The target was a DUF2200 domain-containing protein from Agarivorans, or possibly one domain of it: MKSTQEQDDQIANMVFSKIYPLYLTKVEKKARTSNELNQVISWLTGYSEAVLQKHINGSATFEAFFADATINPNAKLITGKICGYKVEEIDNPITQQVRYLDKLVDELAKGHELKKILRSA

The starting binder was a nanobody of 118 residues: QVQLVETGGGLVQPGGSLKLSCAASGSLADYFSVGWYRQAPGKQRELVATMDINGKIKSEDSVKGRFTISRDNAKNTVYLQMNSLKPEDTAVYYCNAQDYLKDFRHYWGQGTQVTVSS

Co-folded model of the target and the binder:
Amino acid sequence: MKSTQEQDDQIANMVFSKIYPLYLTKVEKKARTSNELNQVISWLTGYSEAVLQKHINGSATFEAFFADATINPNAKLITGKICGYKVEEIDNPITQQVRYLDKLVDELAKGHELKKILRSA
Amino acid sequence: QVQLVETGGGLVQPGGSLKLSCAASGSLADYFSVGWYRQAPGKQRELVATMDINGKIKSEDSVKGRFTISRDNAKNTVYLQMNSLKPEDTAVYYCNAQDYLKDFRHYWGQGTQVTVSS
């Protein structure tokens, strides 16, 4: 099922630094760590720890956040449902990248091994 | 499933004040948006005031300057301070939370009655 234009616009305008605490809370409730969360985000975006910390403390929207990222070429191996959508079927590029991140965070919270979460060919 | 429980409703004279409270069963940090809606008899449920994850407050024009939304994350509680109450504020007031990680799903409390009458 495709996302709506209104939903795509809402997602693109969300501020990463305001969503990051939601991710952290979700994974810490399942005994995962901020270090593991940050490794997942860095893998997906290509950001160094220093650049990621700037975003965690910054004001970039997801649109700006992902526009400067170098998306891991193995991100296309992320498949399956998150929030009722199959991530591989999402048409809007920013929405797909955000949902890739949502999917990886969900896998971390479900206890998946980090080496399996970080897709390799 | 989040549970939202409103308290603080009641009967008040015009010009009076009430403070509504909404206790959440889970951390408010899990919610993209929290706030208050109301429904008067024979009318559709309408937004009163919400606070989103960015800290942005959205309020209905008719309550601006009179109603103030706030929250206490340590207590998992969101508040609505209602001042200068008018008879047209009479309604059932509902707490609402919107969960980004559940595709922006809305969760509702059972409501609390506010009646403004002399």

The site lay mostly on the target's helices, where Ile19, Leu22 and Tyr23 offered hydrophobic surface among the charged Lys18, Lys26, Lys29, Arg99 and Asp102. Target loops added Met14, Val15, Cys83 and Tyr85. None of these nanobodies was made or assayed, and every structure and effect on binding was computed. Residues are numbered sequentially along each chain, not by an antibody scheme, and all substitutions were in the nanobody.

The first variant combined N54S in CDR2 with Y100Q in CDR3. Asn54 had touched the target's Val15, while Tyr100 lay against its Met14, Ile19 and Asp102 and hydrogen-bonded to the aspartate. The result was a predicted loss in binding. No reliable pose emerged, but glutamine may have been a poor stand-in for a ring among hydrophobic neighbors.

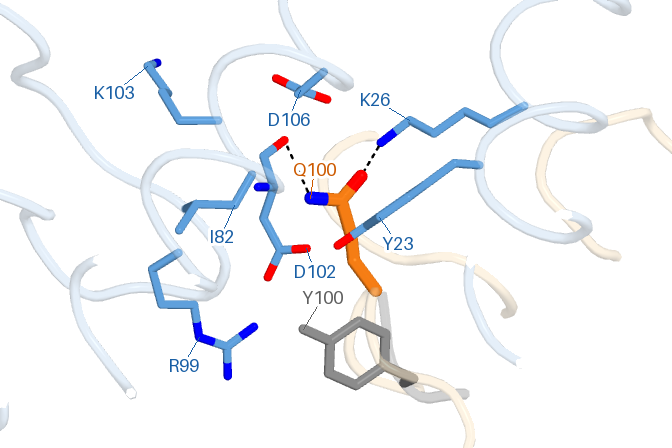
Y100Q is shown near target Tyr23, Arg99 and Asp102, with the old side chain gray, the new one orange and target residues blue. Throughout, dashed lines are the polar contacts of just the one model drawn; the text follows the consensus of the predictions, so the two can differ.

Y31I, I53Q and Y100W were then made in the starting design. Tyr31 in CDR1 had no steady contact, Ile53 in CDR2 rested on the target's Lys18 and Leu22, and Tyr100 spanned its Met14, Ile19 and Asp102. This also brought a predicted loss, with the binding mode unresolved. Tryptophan is aromatic but bulkier than tyrosine and lacks its hydroxyl, which could have mattered, as could the polar side chain at 53.

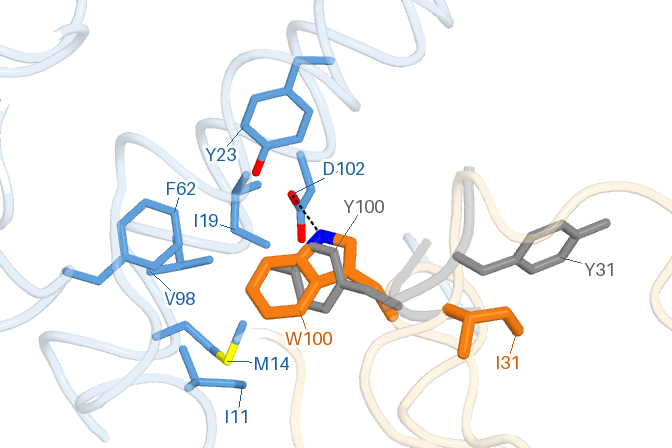
Y100W and Y31I are shown with target residues including Met14, Ile19 and Asp102.

N54M alone replaced the asparagine beside the target's Val15. It gave a large predicted gain and became the best design so far. Met54 kept that contact and also reached the target's Met14 and Lys18. A long, flexible, nonpolar side chain probably suited this patch, covering both the hydrophobic residues and the aliphatic stem of the lysine.

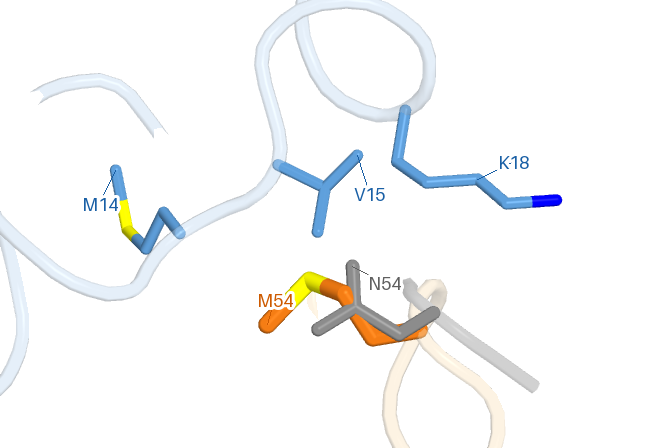
N54M is shown with target Met14, Val15 and Lys18.

On the Met54 background, A29Q lengthened a CDR1 residue that only grazed the target's Leu22. Predicted binding was essentially unchanged, and alanine was retained. Gln29 made the same marginal contact, so its extra atoms apparently found nothing useful to engage.

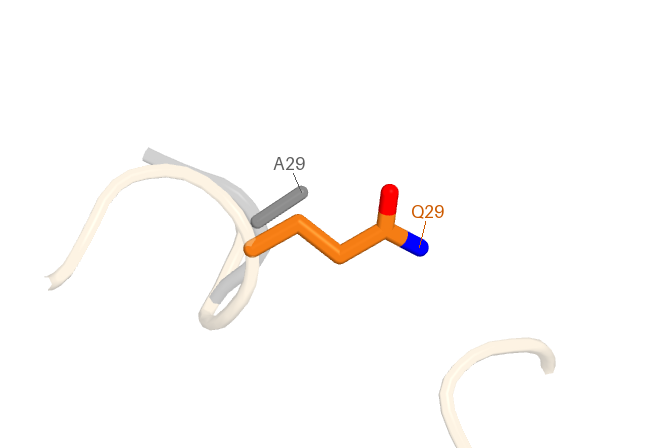
A29Q is shown, with no target residue close enough to draw.

F32Y was paired with Y100W. Phe32 in CDR1 and Tyr100 both contacted the target's Met14 and Ile19, and Tyr100 also bonded to its Asp102. A large predicted loss followed, and the nanobody could not be placed with confidence. Tryptophan at 100 had now appeared in two unfavorable variants, making it a suspect, though its effect was not isolated.

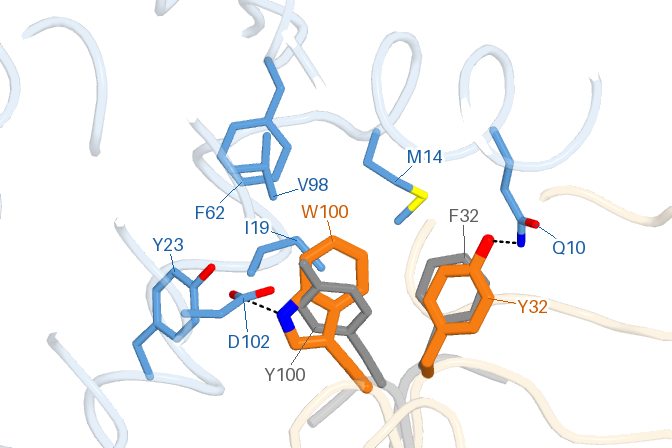
Y100W and F32Y are shown with target residues including Met14, Ile19 and Asp102.

The next variant carried F32I, L101W and D103L. Phe32 had covered the target's Met14 and Ile19. In CDR3, Leu101 met the target's Leu22, Tyr23 and Lys26, and Asp103 touched its Cys83 and formed a salt bridge with its Arg99. The predicted loss was large. Ile32 no longer reached Ile19, Trp101 exchanged Leu22 for the target's Asp102 and Val105, and Leu103 lay against Cys83 and Tyr85 with no bond to Arg99. Tyr100 gained contact with Leu22 and a hydrogen bond to Tyr23, but these apparently did not make up for the lost packing and polar pairing.

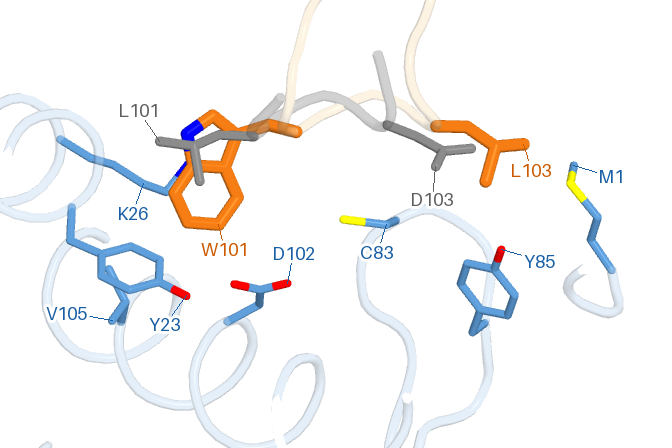
L101W and D103L are shown with target residues including Tyr23, Lys26, Cys83 and Tyr85.

M54N and D103P replaced the methionine lying across the target's Met14, Val15 and Lys18 and the aspartate paired with its Arg99. Together they caused a large predicted loss and left the pose uncertain. Undoing the Met54 gain might have been enough, and proline could have added to it by restricting the CDR3 backbone and offering the arginine no polar side chain.

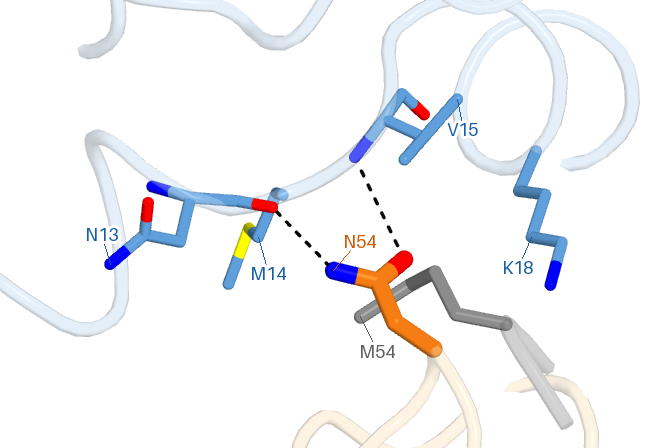
M54N is shown with target Asn13, Met14, Val15 and Lys18.

F32H and I53L altered the contacts of Phe32 with the target's Met14 and Ile19, and of Ile53 with its Lys18 and Leu22. The calculation predicted a large loss without settling on a binding mode. Histidine's smaller, more polar ring may have suited the patch poorly, or leucine's different branching may have spoiled the fit.

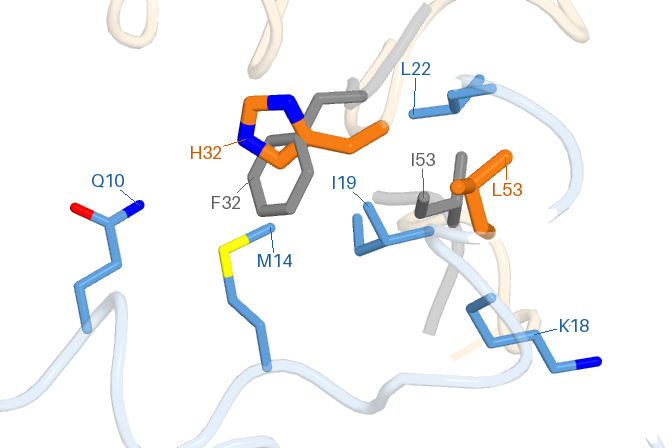
F32H and I53L are shown with target residues including Met14, Lys18, Ile19 and Leu22.

D30G was combined with Y100K. Asp30 in CDR1 had formed a salt bridge with the target's Lys29, and Tyr100 had engaged its Met14, Ile19 and Asp102. The outcome was a large predicted loss, with no dependable structure. Lysine could in principle pair with Asp102, but it would bring charge beside hydrophobic residues, while glycine could not maintain the salt bridge.

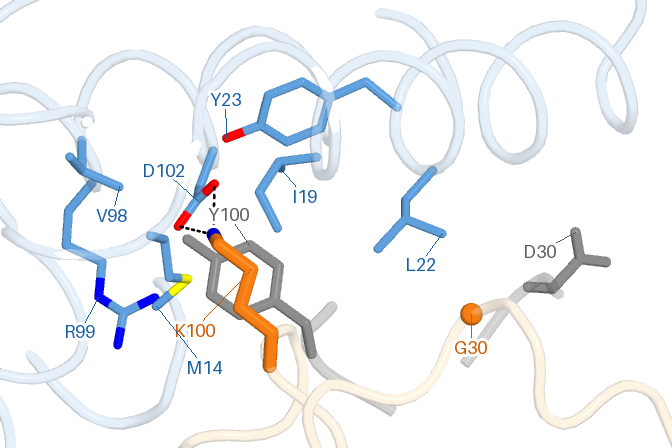
Y100K and D30G are shown with target residues including Met14, Ile19 and Asp102.

D30F changed only the aspartate paired with the target's Lys29. This was enough for a large predicted loss and an ill-defined pose. The charge pair was plausibly important, although the bulk of phenylalanine could also have interfered.

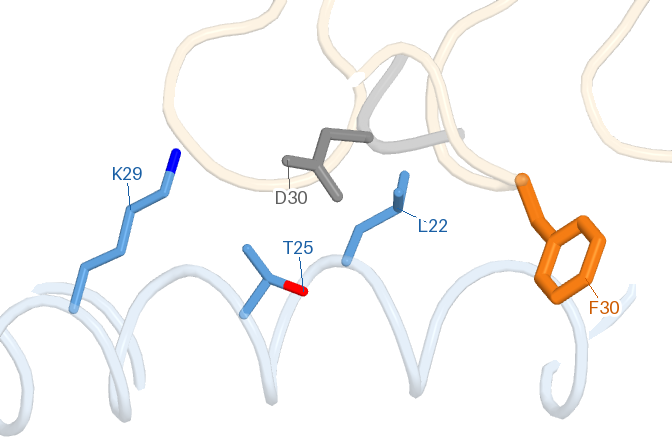
D30F is laid onto the earlier design's pose, beside target Leu22, Thr25 and Lys29.

In the variant with I53R and F104L, the old isoleucine had touched the target's Lys18 and Leu22, and the old CDR3 phenylalanine its Gln10 and Met14. A large loss was predicted, and no trustworthy complex was obtained. Arginine may have been repelled by Lys18, and leucine offered Met14 less surface than a ring.

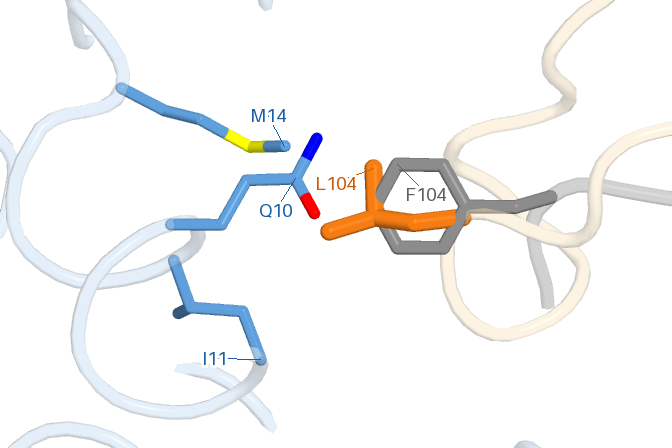
F104L is shown with target Gln10, Ile11 and Met14.

M54F and Y100A changed residues that shared the target's Met14, with Met54 extending to its Val15 and Lys18, and Tyr100 to its Ile19 and Asp102. The pair produced a large predicted loss and no clear binding mode. Alanine probably left a gap where the tyrosine had been, so this said little about phenylalanine at 54.

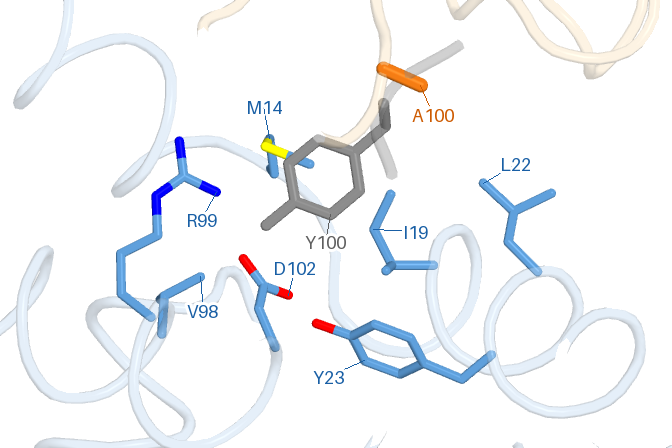
Y100A is shown with target residues including Met14, Ile19, Leu22 and Asp102.

Y31H and F32Y changed neighbors in CDR1, where Tyr31 brushed the target's Leu22 and Phe32 lay on its Met14 and Ile19. Here too the predicted loss was large and the pose unreliable. The contacts offered no explanation, and neither substitution could be blamed individually.

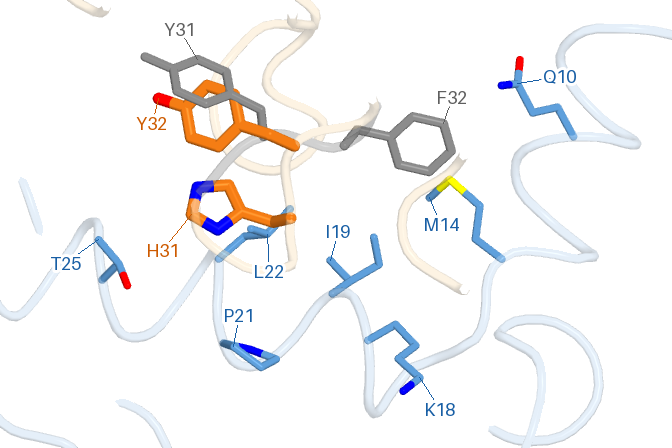
F32Y and Y31H are laid onto the earlier design's pose, near target Met14, Ile19 and Leu22.

A29W replaced the alanine at the fringe of the target's Leu22. It led to a large predicted loss, with the nanobody's placement in doubt. Since glutamine had been tolerated, the rigid, bulky indole may have crowded the interface or disturbed CDR1.

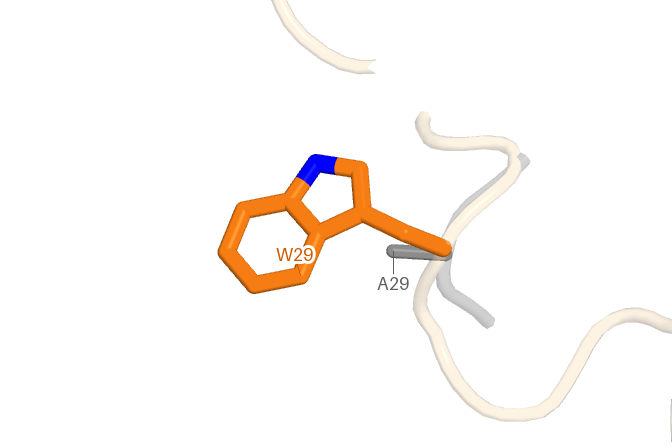
A29W is laid onto the earlier design's pose, with no target residue close enough to draw.

S33G, L101F and R105A were introduced together. Leu101 had contacted the target's Leu22, Tyr23 and Lys26, whereas Ser33 in CDR1 and Arg105 in CDR3 had no consistent contact. The variant showed a predicted gain and became the best design so far, with all three carried forward. Phe101 kept the same partners, and Gly33 and Ala105 remained out of contact. Elsewhere, Met54 reached the target's Ile19, Tyr100 reached its Leu22, and Asp103 hydrogen-bonded to its Tyr85. The ring at 101 may have filled its site better, or the smaller residues may have let the loops settle closer.

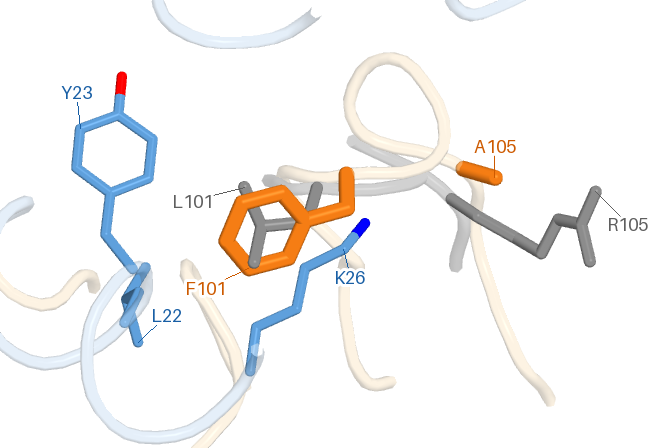
L101F and R105A are shown with target Leu22, Tyr23 and Lys26.

That design then received Y31W, I53L and D103S. Tyr31 had skimmed the target's Leu22, Ile53 had touched its Lys18 and Leu22, and Asp103 had engaged its Cys83, Tyr85 and Arg99. The combination gave a large predicted loss. Trp31 made no steady contact, Leu53 kept only Leu22, and Ser103 kept only Cys83, although Tyr100 gained a hydrogen bond to the target's Tyr23. Serine was probably too short to reach Arg99, which may account for part of the loss.

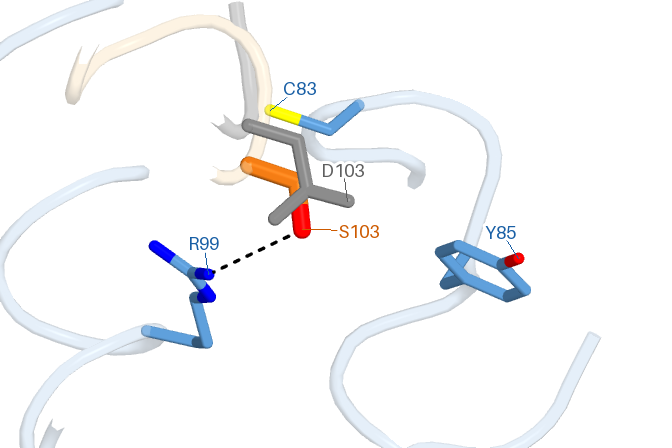
D103S is shown with target Cys83, Tyr85 and Arg99.

F32Y was next combined with D103N. Phe32 had covered the target's Met14 and Ile19, while Asp103 touched its Cys83, hydrogen-bonded to its Tyr85 and formed the salt bridge with its Arg99. A predicted gain made this the best design so far. Tyr32 preserved the ring's contacts. Asn103 gave up Tyr85 but stayed against Cys83 and hydrogen-bonded to the target's Gln7 and Arg99, while Ile53 lost contact with Lys18. An amide able to both donate and accept hydrogen bonds may have served better than a charge, though the two substitutions were not separated. Tyr32, present in two earlier losses, was evidently acceptable in this setting.

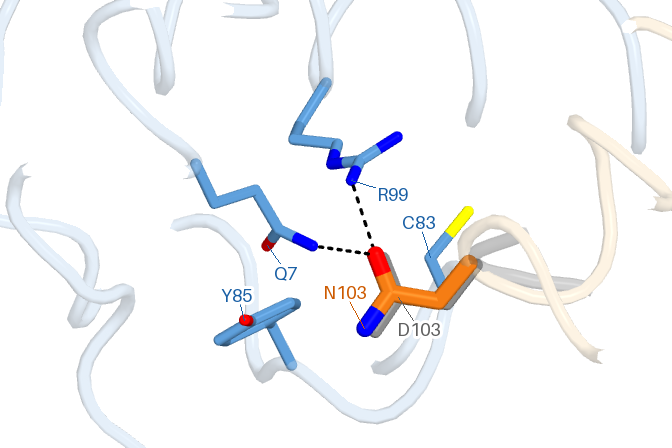
D103N is shown with target Gln7, Cys83, Tyr85 and Arg99.

Y100S, N103D and F104Y were applied to that design. Tyr100 had engaged the target's Met14, Ile19, Leu22 and Asp102, Asn103 its Gln7, Cys83 and Arg99, and Phe104 its Gln10 and Met14. There was a large predicted loss, and no pose could be trusted. Aspartate at 103 had supported a well-defined complex before, so the missing ring at 100 or the added hydroxyl at 104 seemed the likelier cause.

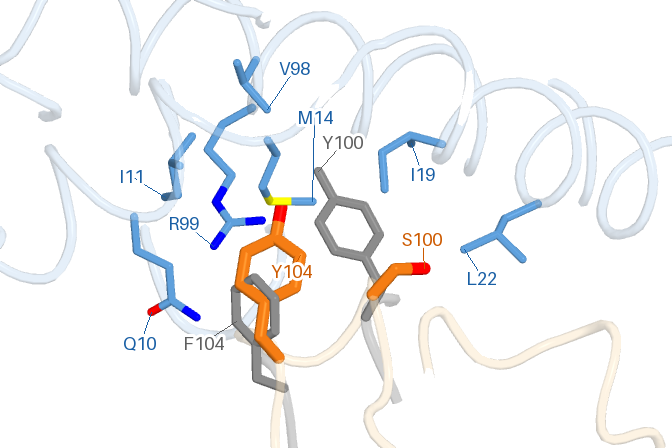
F104Y and Y100S are shown with target residues including Gln10, Met14, Ile19 and Leu22.

The best design overall carried F32Y, S33G, N54M, L101F, D103N and R105A. It had a confidently modelled interface and a large predicted gain over the start. Its sequence was: QVQLVETGGGLVQPGGSLKLSCAASGSLADYYGVGWYRQAPGKQRELVATMDIMGKIKSEDSVKGRFTISRDNAKNTVYLQMNSLKPEDTAVYYCNAQDYFKNFAHYWGQGTQVTVSS

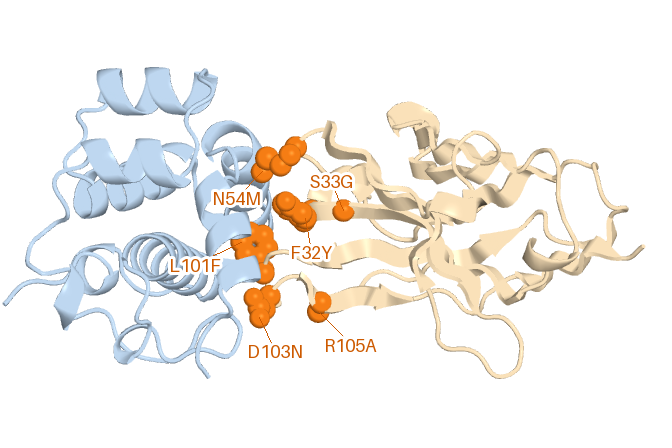
The final complex is shown with the target pale blue, the nanobody pale orange and side chains that differ from the start as orange spheres.

The predictions favored a binder that covered the target's Met14, Ile19 and Leu22 with closely fitting hydrophobic side chains. Methionine at nanobody position 54 was the only gain traced to a single substitution. Around it, the favored residues were phenylalanine or tyrosine at 32, isoleucine at 53, phenylalanine at 104, and phenylalanine at 101 against the target's Tyr23 and Lys26. Tyrosine at 100 supplied both a ring and a hydrogen bond to the target's Asp102, and every variant replacing it gave a predicted loss, though always alongside other changes.

Around that core, the predictions favored polar partners for the target's basic residues: aspartate at 30 for Lys29, and asparagine or aspartate at 103 for Arg99. They argued most directly against tryptophan at 29 and phenylalanine at 30, and more tentatively against shrinking the interface rings, placing positive charge at 53 or 100, or leaving Arg99 without a partner.